The target is a transcriptional regulator from the Terrabacteria group, possibly a single domain of it.

Target sequence: MTTLGIKTSATATATFPELLTAEQVAELLGVSAATVSRWGALREHGADVGPPCYTLSDRVRRWDAAEVRAWLRKVRR

Starting nanobody (VHH), numbered sequentially along the chain: QVQLVESGGGLVQAGGSLRLSCAASGSISSLDEAGWYRQAPGKQRELVAAIFSNGLIIYADSVKGRFTLSRDNAKNTVYLQMNSLKPEDTAVYYCNVFGSGDYWGQGTQVTVSS

In silico complex, binder last:
């Protein structure tokens, strides 16, 4: 990870993917949380829409922040 | 209750253009997303283009630079201008409006011949 002016890590730290809720994805993209949840449901039924998501349980979906960002770069004009 | 009426599909040669229209025949009280999906035989349905309430417009990677989504709020209509059409664009195109309800058009066939 590299950004202007950031400190380099001096201590090894376990890194987990940043997993986002539908509301957090919605905030990131500036769309409604209902839209993001609908994309998850449509994807579950075989449609190619929205960023990839993880289904953690029957009613819990999460999105990897890096995957959301990569998806947005592909679809944004 | 909202009904969506698609028009503008048809047969066109590769390299040609079509303009799809989707007119809503009822009142849409709130809008989160409006746009177009498509499905070709043997393939999953995919988002082609959508506009969101915040003004963001997204396109499938396969159509970027060739298709342009636009919206006329006064007419409750969204348009998809499809330029430089390729045979792989052949599909049934569905208008979709999502917000207070989730409304789909009946589909319009677009066929691009080589």
């Amino acid at each position: 990870m590299t950004t202007l002016g950031i400190k380099t890590s001096a201590t090894a730290t376990a890194t987990f993917p940043e997993l986002l809720t539908a509301e957090q994805v919605a905030e990131l993209l500036g769309v409604s949380a209902a839209t993001v949840s609908r994309w998850g449901a449509l994807r579950e039924h075989g449609a190619d829409v929205g960023p990839p998501c993880y289904t953690l349980s029957d009613r819990v979906r999460r999105w990897d922040a890096a995957e959301v960002r990569a998806w947005l770069r592909k679809v944004r004009r | 209750q909202v009904q969506l009426v698609e028009s503008g599909g048809g047969l066109v040669q590769a390299g040609g253009s079509l303009r799809l229209s989707c007119a809503a025949s009822g009142s849409i009280s709130s809008l989160d997303e409006a746009g177009w999906y498509r499905q070709a035989p043997g393939k999953q349905r995919e988002l082609v283009a959508a506009i969101f309430s915040n003004g963001l417009i997204i396109y499938a990677d396969s159509v970027k630079g060739r298709f342009t989504l636009s919206r006329d709020n006064a007419k409750n209509t969204v348009y998809l201008q499809m330029n430089s059409l390729k045979p792989e664009d052949t599909a049934v195109y569905y208008c979709n409006v999502f917000g207070s309800g989730d409304y789909w058009g009946q589909g319009t066939q677009v066929t691009v011949s080589s």

All structures and binding outcomes here are computed predictions, not measurements.

## Variant 1: A34→T

The binder's A34, in CDR1, has no lasting contact with the target. What does A34→T do to the starting design?

The variant is superior by the score and becomes the template, the design on which further replacements are made. T34 makes no lasting contact either, so the interface does not explain the gain.

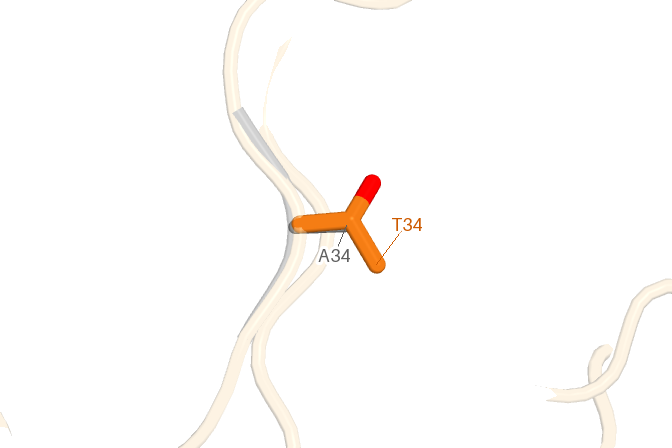
Binder A34→T, with the old side chain gray and the new one orange; target residues are blue in close-ups, but none is near enough to appear here. These views use one predicted model apiece and draw its polar contacts as dashes; a bond that most other predictions lack is treated as absent in the text.

## Variant 2: L56→I and F98→Y

In CDR2, L56 only grazes target L29, V31 and R76, while F98 in CDR3 rests against the target's helical residues A34, T35 and R38. How do L56→I and F98→Y fare together?

The pair is predicted to be very harmful, and the template stays. No reliable binding arrangement emerges. Isoleucine branches closer to the backbone and tyrosine adds a hydroxyl; either might disturb the fit, but their effects cannot be separated.

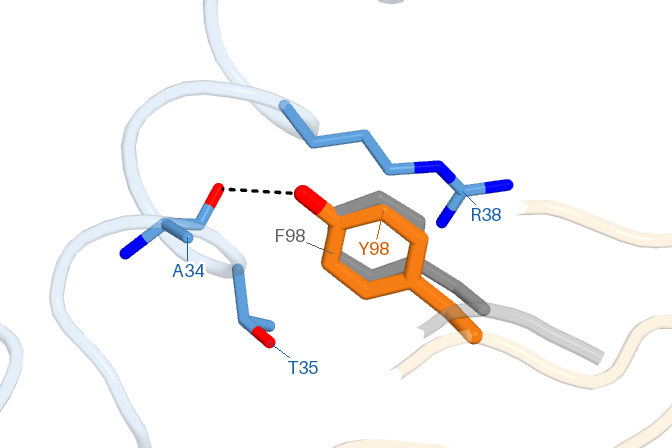
Binder F98→Y beside target A34, T35 and R38.

## Variant 3: Y59→Q

Y59 in CDR2 shares a backbone hydrogen bond with target V75 and lies against target R77. What follows from Y59→Q?

This variant is expected to be a stronger binder and becomes the template. Q59 keeps both contacts, binder I57 gains a backbone hydrogen bond with target R77, and binder K64 now touches target V75. A slimmer, flexible side chain may let the target's C-terminal tail settle along CDR2.

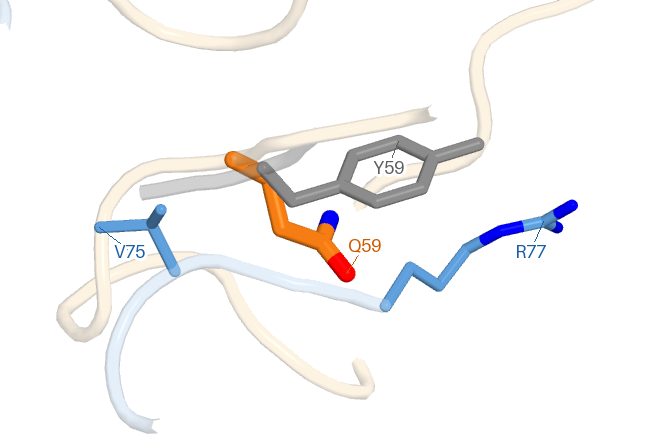
Binder Y59→Q with target V75 and R77.

## Variant 4: F98→R and D102→V

Binder F98 touches target A34, T35 and R38, and its CDR3 neighbor D102 lies against R38 in a salt bridge. What happens with F98→R plus D102→V?

The result is far inferior by the score and is dropped. The binder can no longer be placed with confidence. Removing a negative charge while adding a positive one beside target R38 plausibly turns attraction into repulsion, though neither replacement is tested alone.

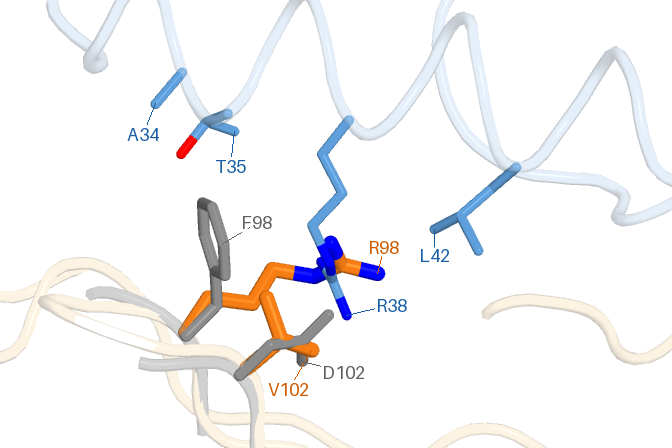
Binder F98→R and D102→V, overlaid on the template's pose, with target A34, T35, R38 and L42.

## Variant 5: D32→E

In the template, D32 of CDR1 hydrogen-bonds to target S32 and T35. What is the effect of D32→E?

The replacement is predicted to be harmless but brings no clear gain, so D32 stays. E32 bonds to target T35 and the backbone of S32, while binder E33 loses its hydrogen bond to target W39. The longer acid seems to offer a roughly equivalent polar network.

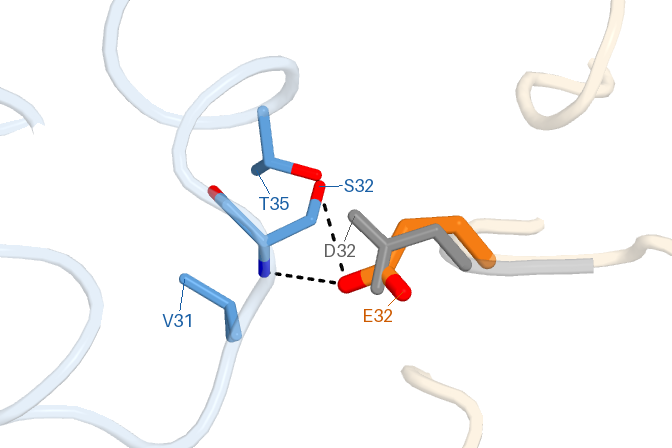
Binder D32→E near target V31, S32 and T35.

## Variant 6: I57→D and F98→A

I57 in CDR2 touches target R77 and pairs with its backbone, while binder F98 covers target A34, T35 and R38. How does combining I57→D with F98→A turn out?

A weaker binder is expected, and neither replacement is kept. D57 retains both contacts but forms no salt bridge with R77, and A98 reaches only R38. Lost coverage of the target helix is a plausible cause, although D57 may also contribute.

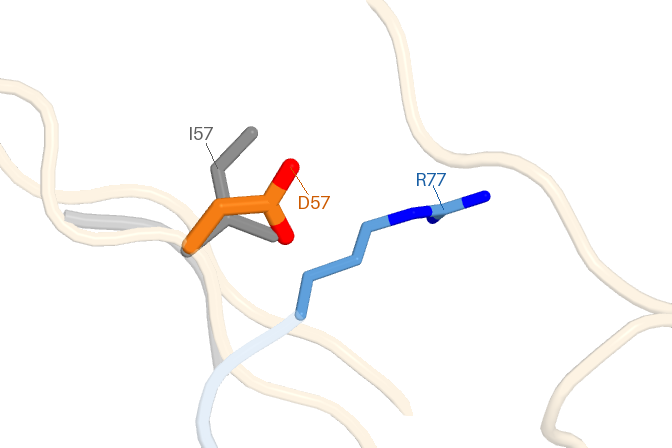
Binder I57→D next to target R77.

## Variant 7: E33→W

E33 in CDR1 makes a salt bridge with target R38 and a hydrogen bond to target W39. What does E33→W bring?

It is predicted to be very harmful, so E33 remains. The modelled complex is too uncertain to assign contacts. Tryptophan cannot balance the arginine's charge, and its bulk probably crowds this site.

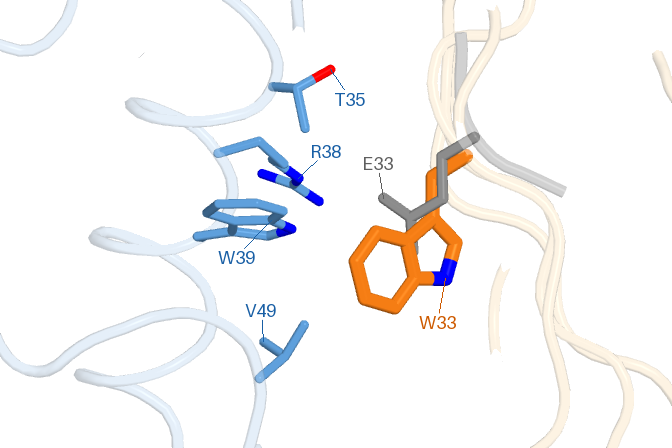
Binder E33→W with target T35, R38, W39 and V49.

## Variant 8: F52→Y and Q59→E

F52 in CDR2 sits against target V31 and W39, while binder Q59 pairs with the backbone of target V75 and touches R77. What comes of F52→Y with Q59→E?

Together they are predicted to be helpful, and both enter the template. Y52 contacts target V31, T35 and W39 and hydrogen-bonds to W39, while E59 keeps the contacts of Q59. Binder I58 also reaches W39, although binder E33 loses its bond to that residue and F98 no longer touches target T35.

The added hydroxyl may secure the ring against W39, and a negative charge may suit the target's basic tail. Neither replacement can take the credit alone.

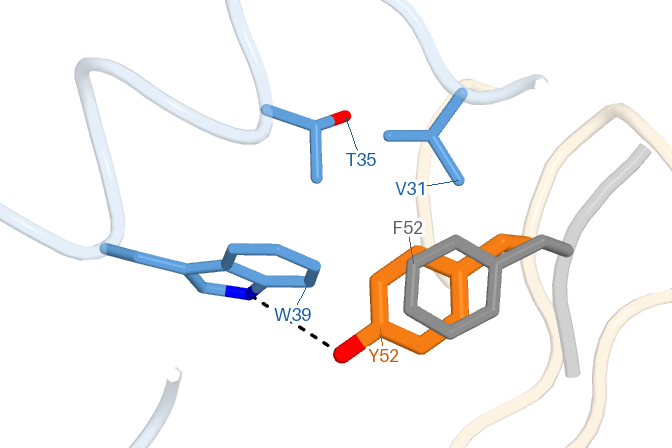
Binder F52→Y among target V31, T35 and W39.

## Variant 9: L56→E

Binder L56 now nestles against target L72 and R76. How does L56→E compare with the template?

It is expected to be a much weaker binder and is set aside. No dependable binding geometry is found. Despite the nearby arginine, this spot probably needs nonpolar contact, and partly burying a carboxylate there would be costly.

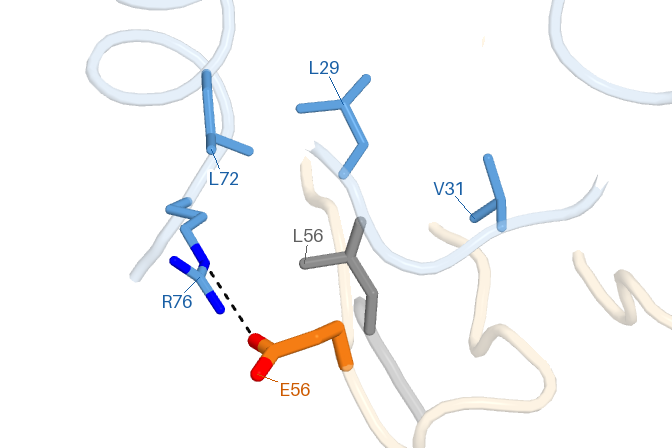
Binder L56→E with target L29, V31, L72 and R76.

## Variant 10: E59→Y

Binder E59 holds a backbone hydrogen bond with target V75 and leans on R77. What happens when E59→Y restores the starting residue?

By the score, the variant is far inferior, and E59 stays. Y59 has no persistent target contact. Binder Y37 gains contact with target L42, but the I57 bond to target R77, the Q44 bond to target G46 and the E46 contact with target D48 disappear.

Tyrosine does engage the tail in the starting design, so its fit seems to depend on context. Still, both comparisons involving it suggest that a flexible polar side chain suits this position better.

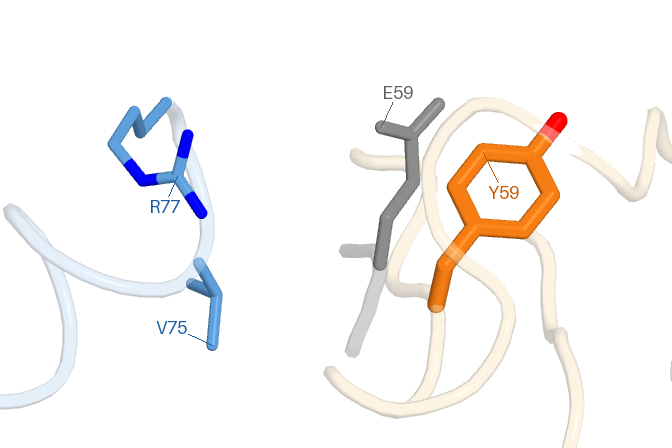
Binder E59→Y beside target V75 and R77.

## Variant 11: F98→W

In the current template, F98 contacts target A34 and R38. What does F98→W change?

The replacement is predicted to be harmful and is not adopted. W98 touches target T35 as well, and binder E59 gains a salt bridge with target R77. However, binder Y52 loses contact with target V31, and D102 no longer presses against target R38. The larger ring may win its extra contact by unsettling its neighbors.

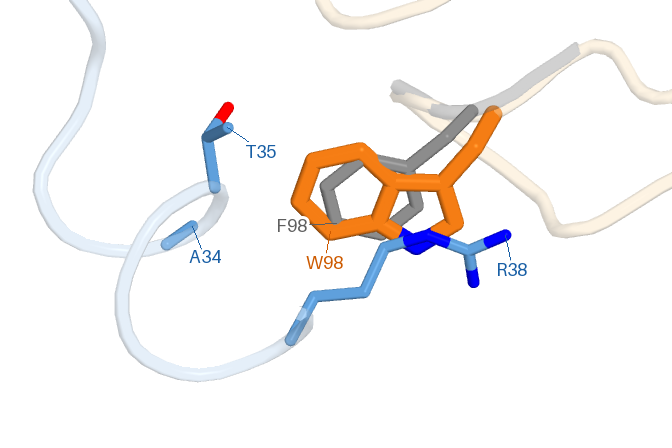
Binder F98→W against target A34, T35 and R38.

## Variant 12: F98→L

The ring of binder F98 lies on target A34 and R38. How does F98→L perform?

A much weaker binder is expected, so F98 is retained. L98 touches the same two residues, but the binder shifts on the target. Its S53, N54 and L56 gain contacts with target G30, V31 and W71, respectively, while framework Y37 loses contact with target V49, and Q44 and R45 lose hydrogen bonds to target G46 and D48. The flat phenyl ring may help set an orientation that lets the loops and framework engage together.

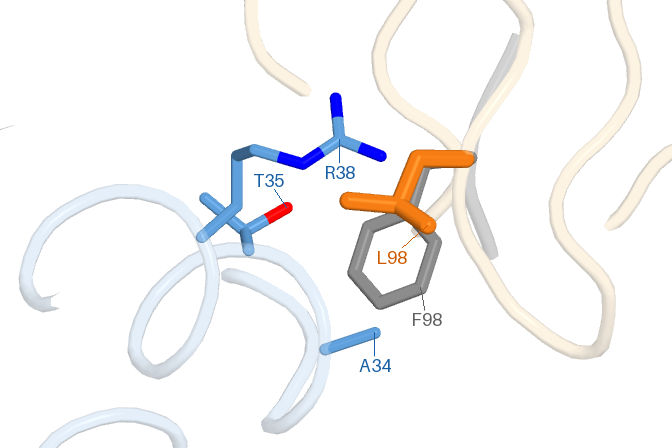
Binder F98→L, with the template overlaid on the new pose, beside target A34, T35 and R38.

## Variant 13: E33→D and F98→S

Binder E33 forms a salt bridge with target R38, and F98 touches target A34 and R38. Where do E33→D and F98→S lead?

This combination is far inferior by the score and is discarded. It yields no trustworthy model of the complex. Aspartate may be too short for the salt bridge, and serine lacks the ring's broad surface, but the share of each is unknown.

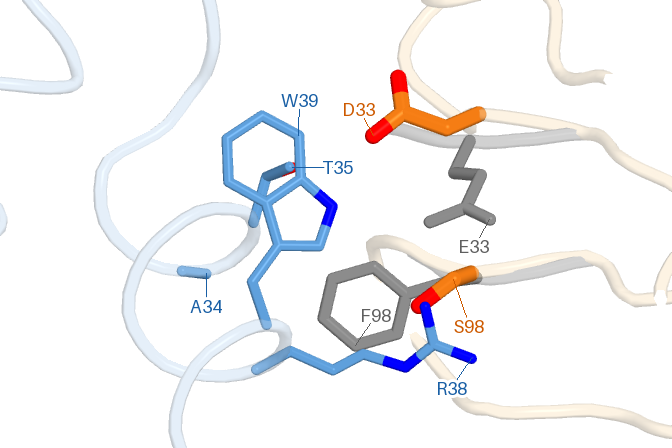
Binder E33→D and F98→S, overlaid on the template's pose, with target A34, T35, R38 and W39.

## Variant 14: N96→Q

N96 in CDR3 hydrogen-bonds to target R38. What results from lengthening it with N96→Q?

The variant is inferior by the score, leaving the template unchanged. Q96 keeps the bond, binder Y37 adds another to R38, and F98 regains target T35. These contacts do not account for the decline.

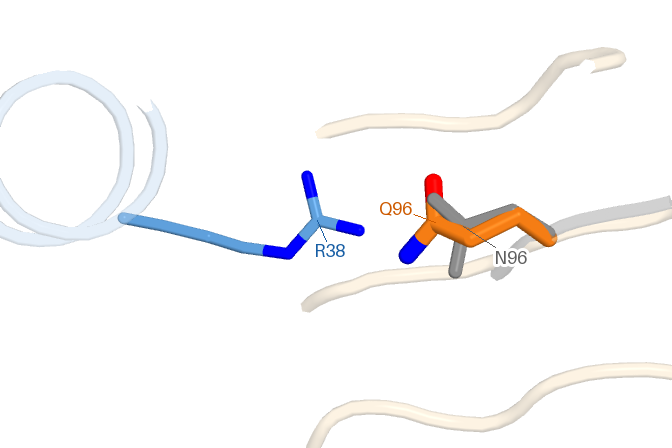
Binder N96→Q next to target R38.

## Variant 15: Y52→D and N54→Y

Binder Y52 touches target V31, T35 and W39 and bonds to W39. Nearby in CDR2, N54 rests on target G30 and hydrogen-bonds to the backbone of L29 and G30. What do Y52→D and N54→Y do together?

They are predicted to be very harmful, and neither is carried forward. The binder's position becomes uncertain. Losing the ring at 52, losing the compact amide at 54, or both could undo this patch.

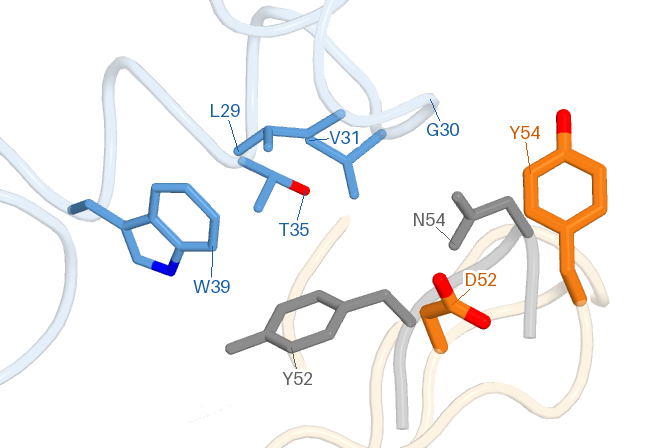
Binder Y52→D and N54→Y, overlaid on the template's pose, with target L29, G30, V31, T35 and W39.

## Variant 16: N54→W and F98→L

Binder N54 bonds to the target backbone at L29 and G30, while F98 meets target A34 and R38. How does N54→W fare alongside F98→L?

The variant is expected to be a much weaker binder and is not kept. The binder moves, placing W54 on target V31 and W39 and L98 on target A34, T35 and R38. Its D32 gains contacts with target V31, S32 and T35, but Y37, Q44 and R45 lose the same contacts as with F98→L alone. Leucine may therefore be enough to explain the loss, which W54 does not rescue.

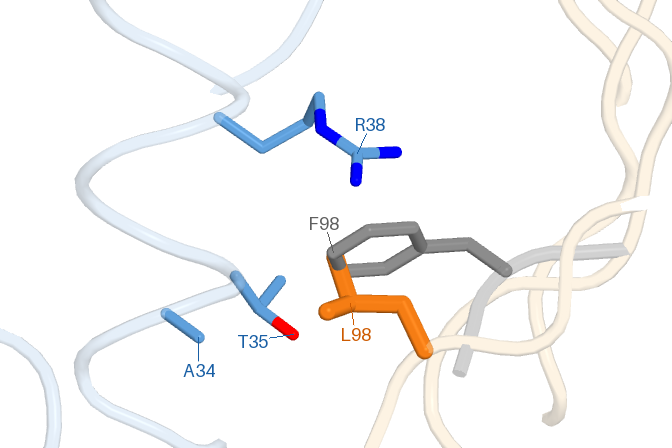
Binder F98→L near target A34, T35 and R38.

## What the predictions favor

The best design is variant 8, which carries A34→T, F52→Y and Y59→E (by way of glutamine). It is far superior to the starting design by the score, and its interface is modelled with confidence.

Final sequence: QVQLVESGGGLVQAGGSLRLSCAASGSISSLDETGWYRQAPGKQRELVAAIYSNGLIIEADSVKGRFTLSRDNAKNTVYLQMNSLKPEDTAVYYCNVFGSGDYWGQGTQVTVSS

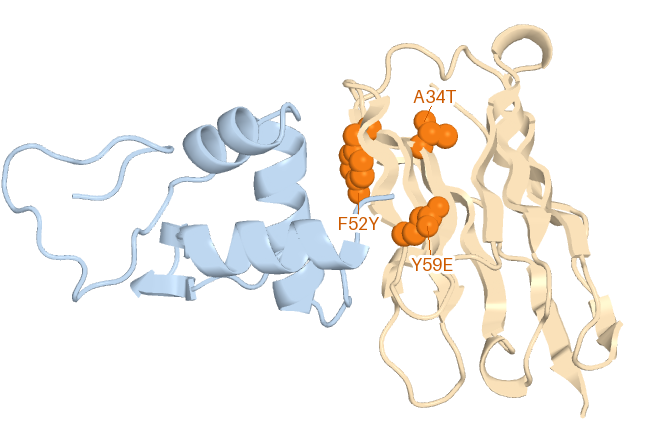
The final complex, with the target pale blue, the binder pale orange and the side chains that differ from the start as orange spheres.

The predictions favor surrounding target R38 with acids at binder positions 33 and 102, a short amide at 96 and phenylalanine at 98. In CDR2, they favor an aromatic ring at 52 against target W39, with tyrosine in the best design, and retain N54 against the target backbone at L29 and G30. Evidence for positions 52, 54 and 102 comes only from paired replacements.

Along the target's C-terminal end, the preferred binder offers nonpolar L56 and I58, backbone hydrogen bonds from 57 and 59, and a flexible polar side chain at 59, supported by K64. Framework Y37 and Q44 through L47 hold the target loop from G46 to V49. Threonine is favored over alanine at binder position 34 without a steady target contact, and position 32 accepts either acid.

The predictions argue against tryptophan at 33, glutamate at 56, tyrosine at 59, a longer amide at 96, and either a larger ring or leucine at 98. They also disfavor gaining local contacts at the cost of the framework's hold on the target loop.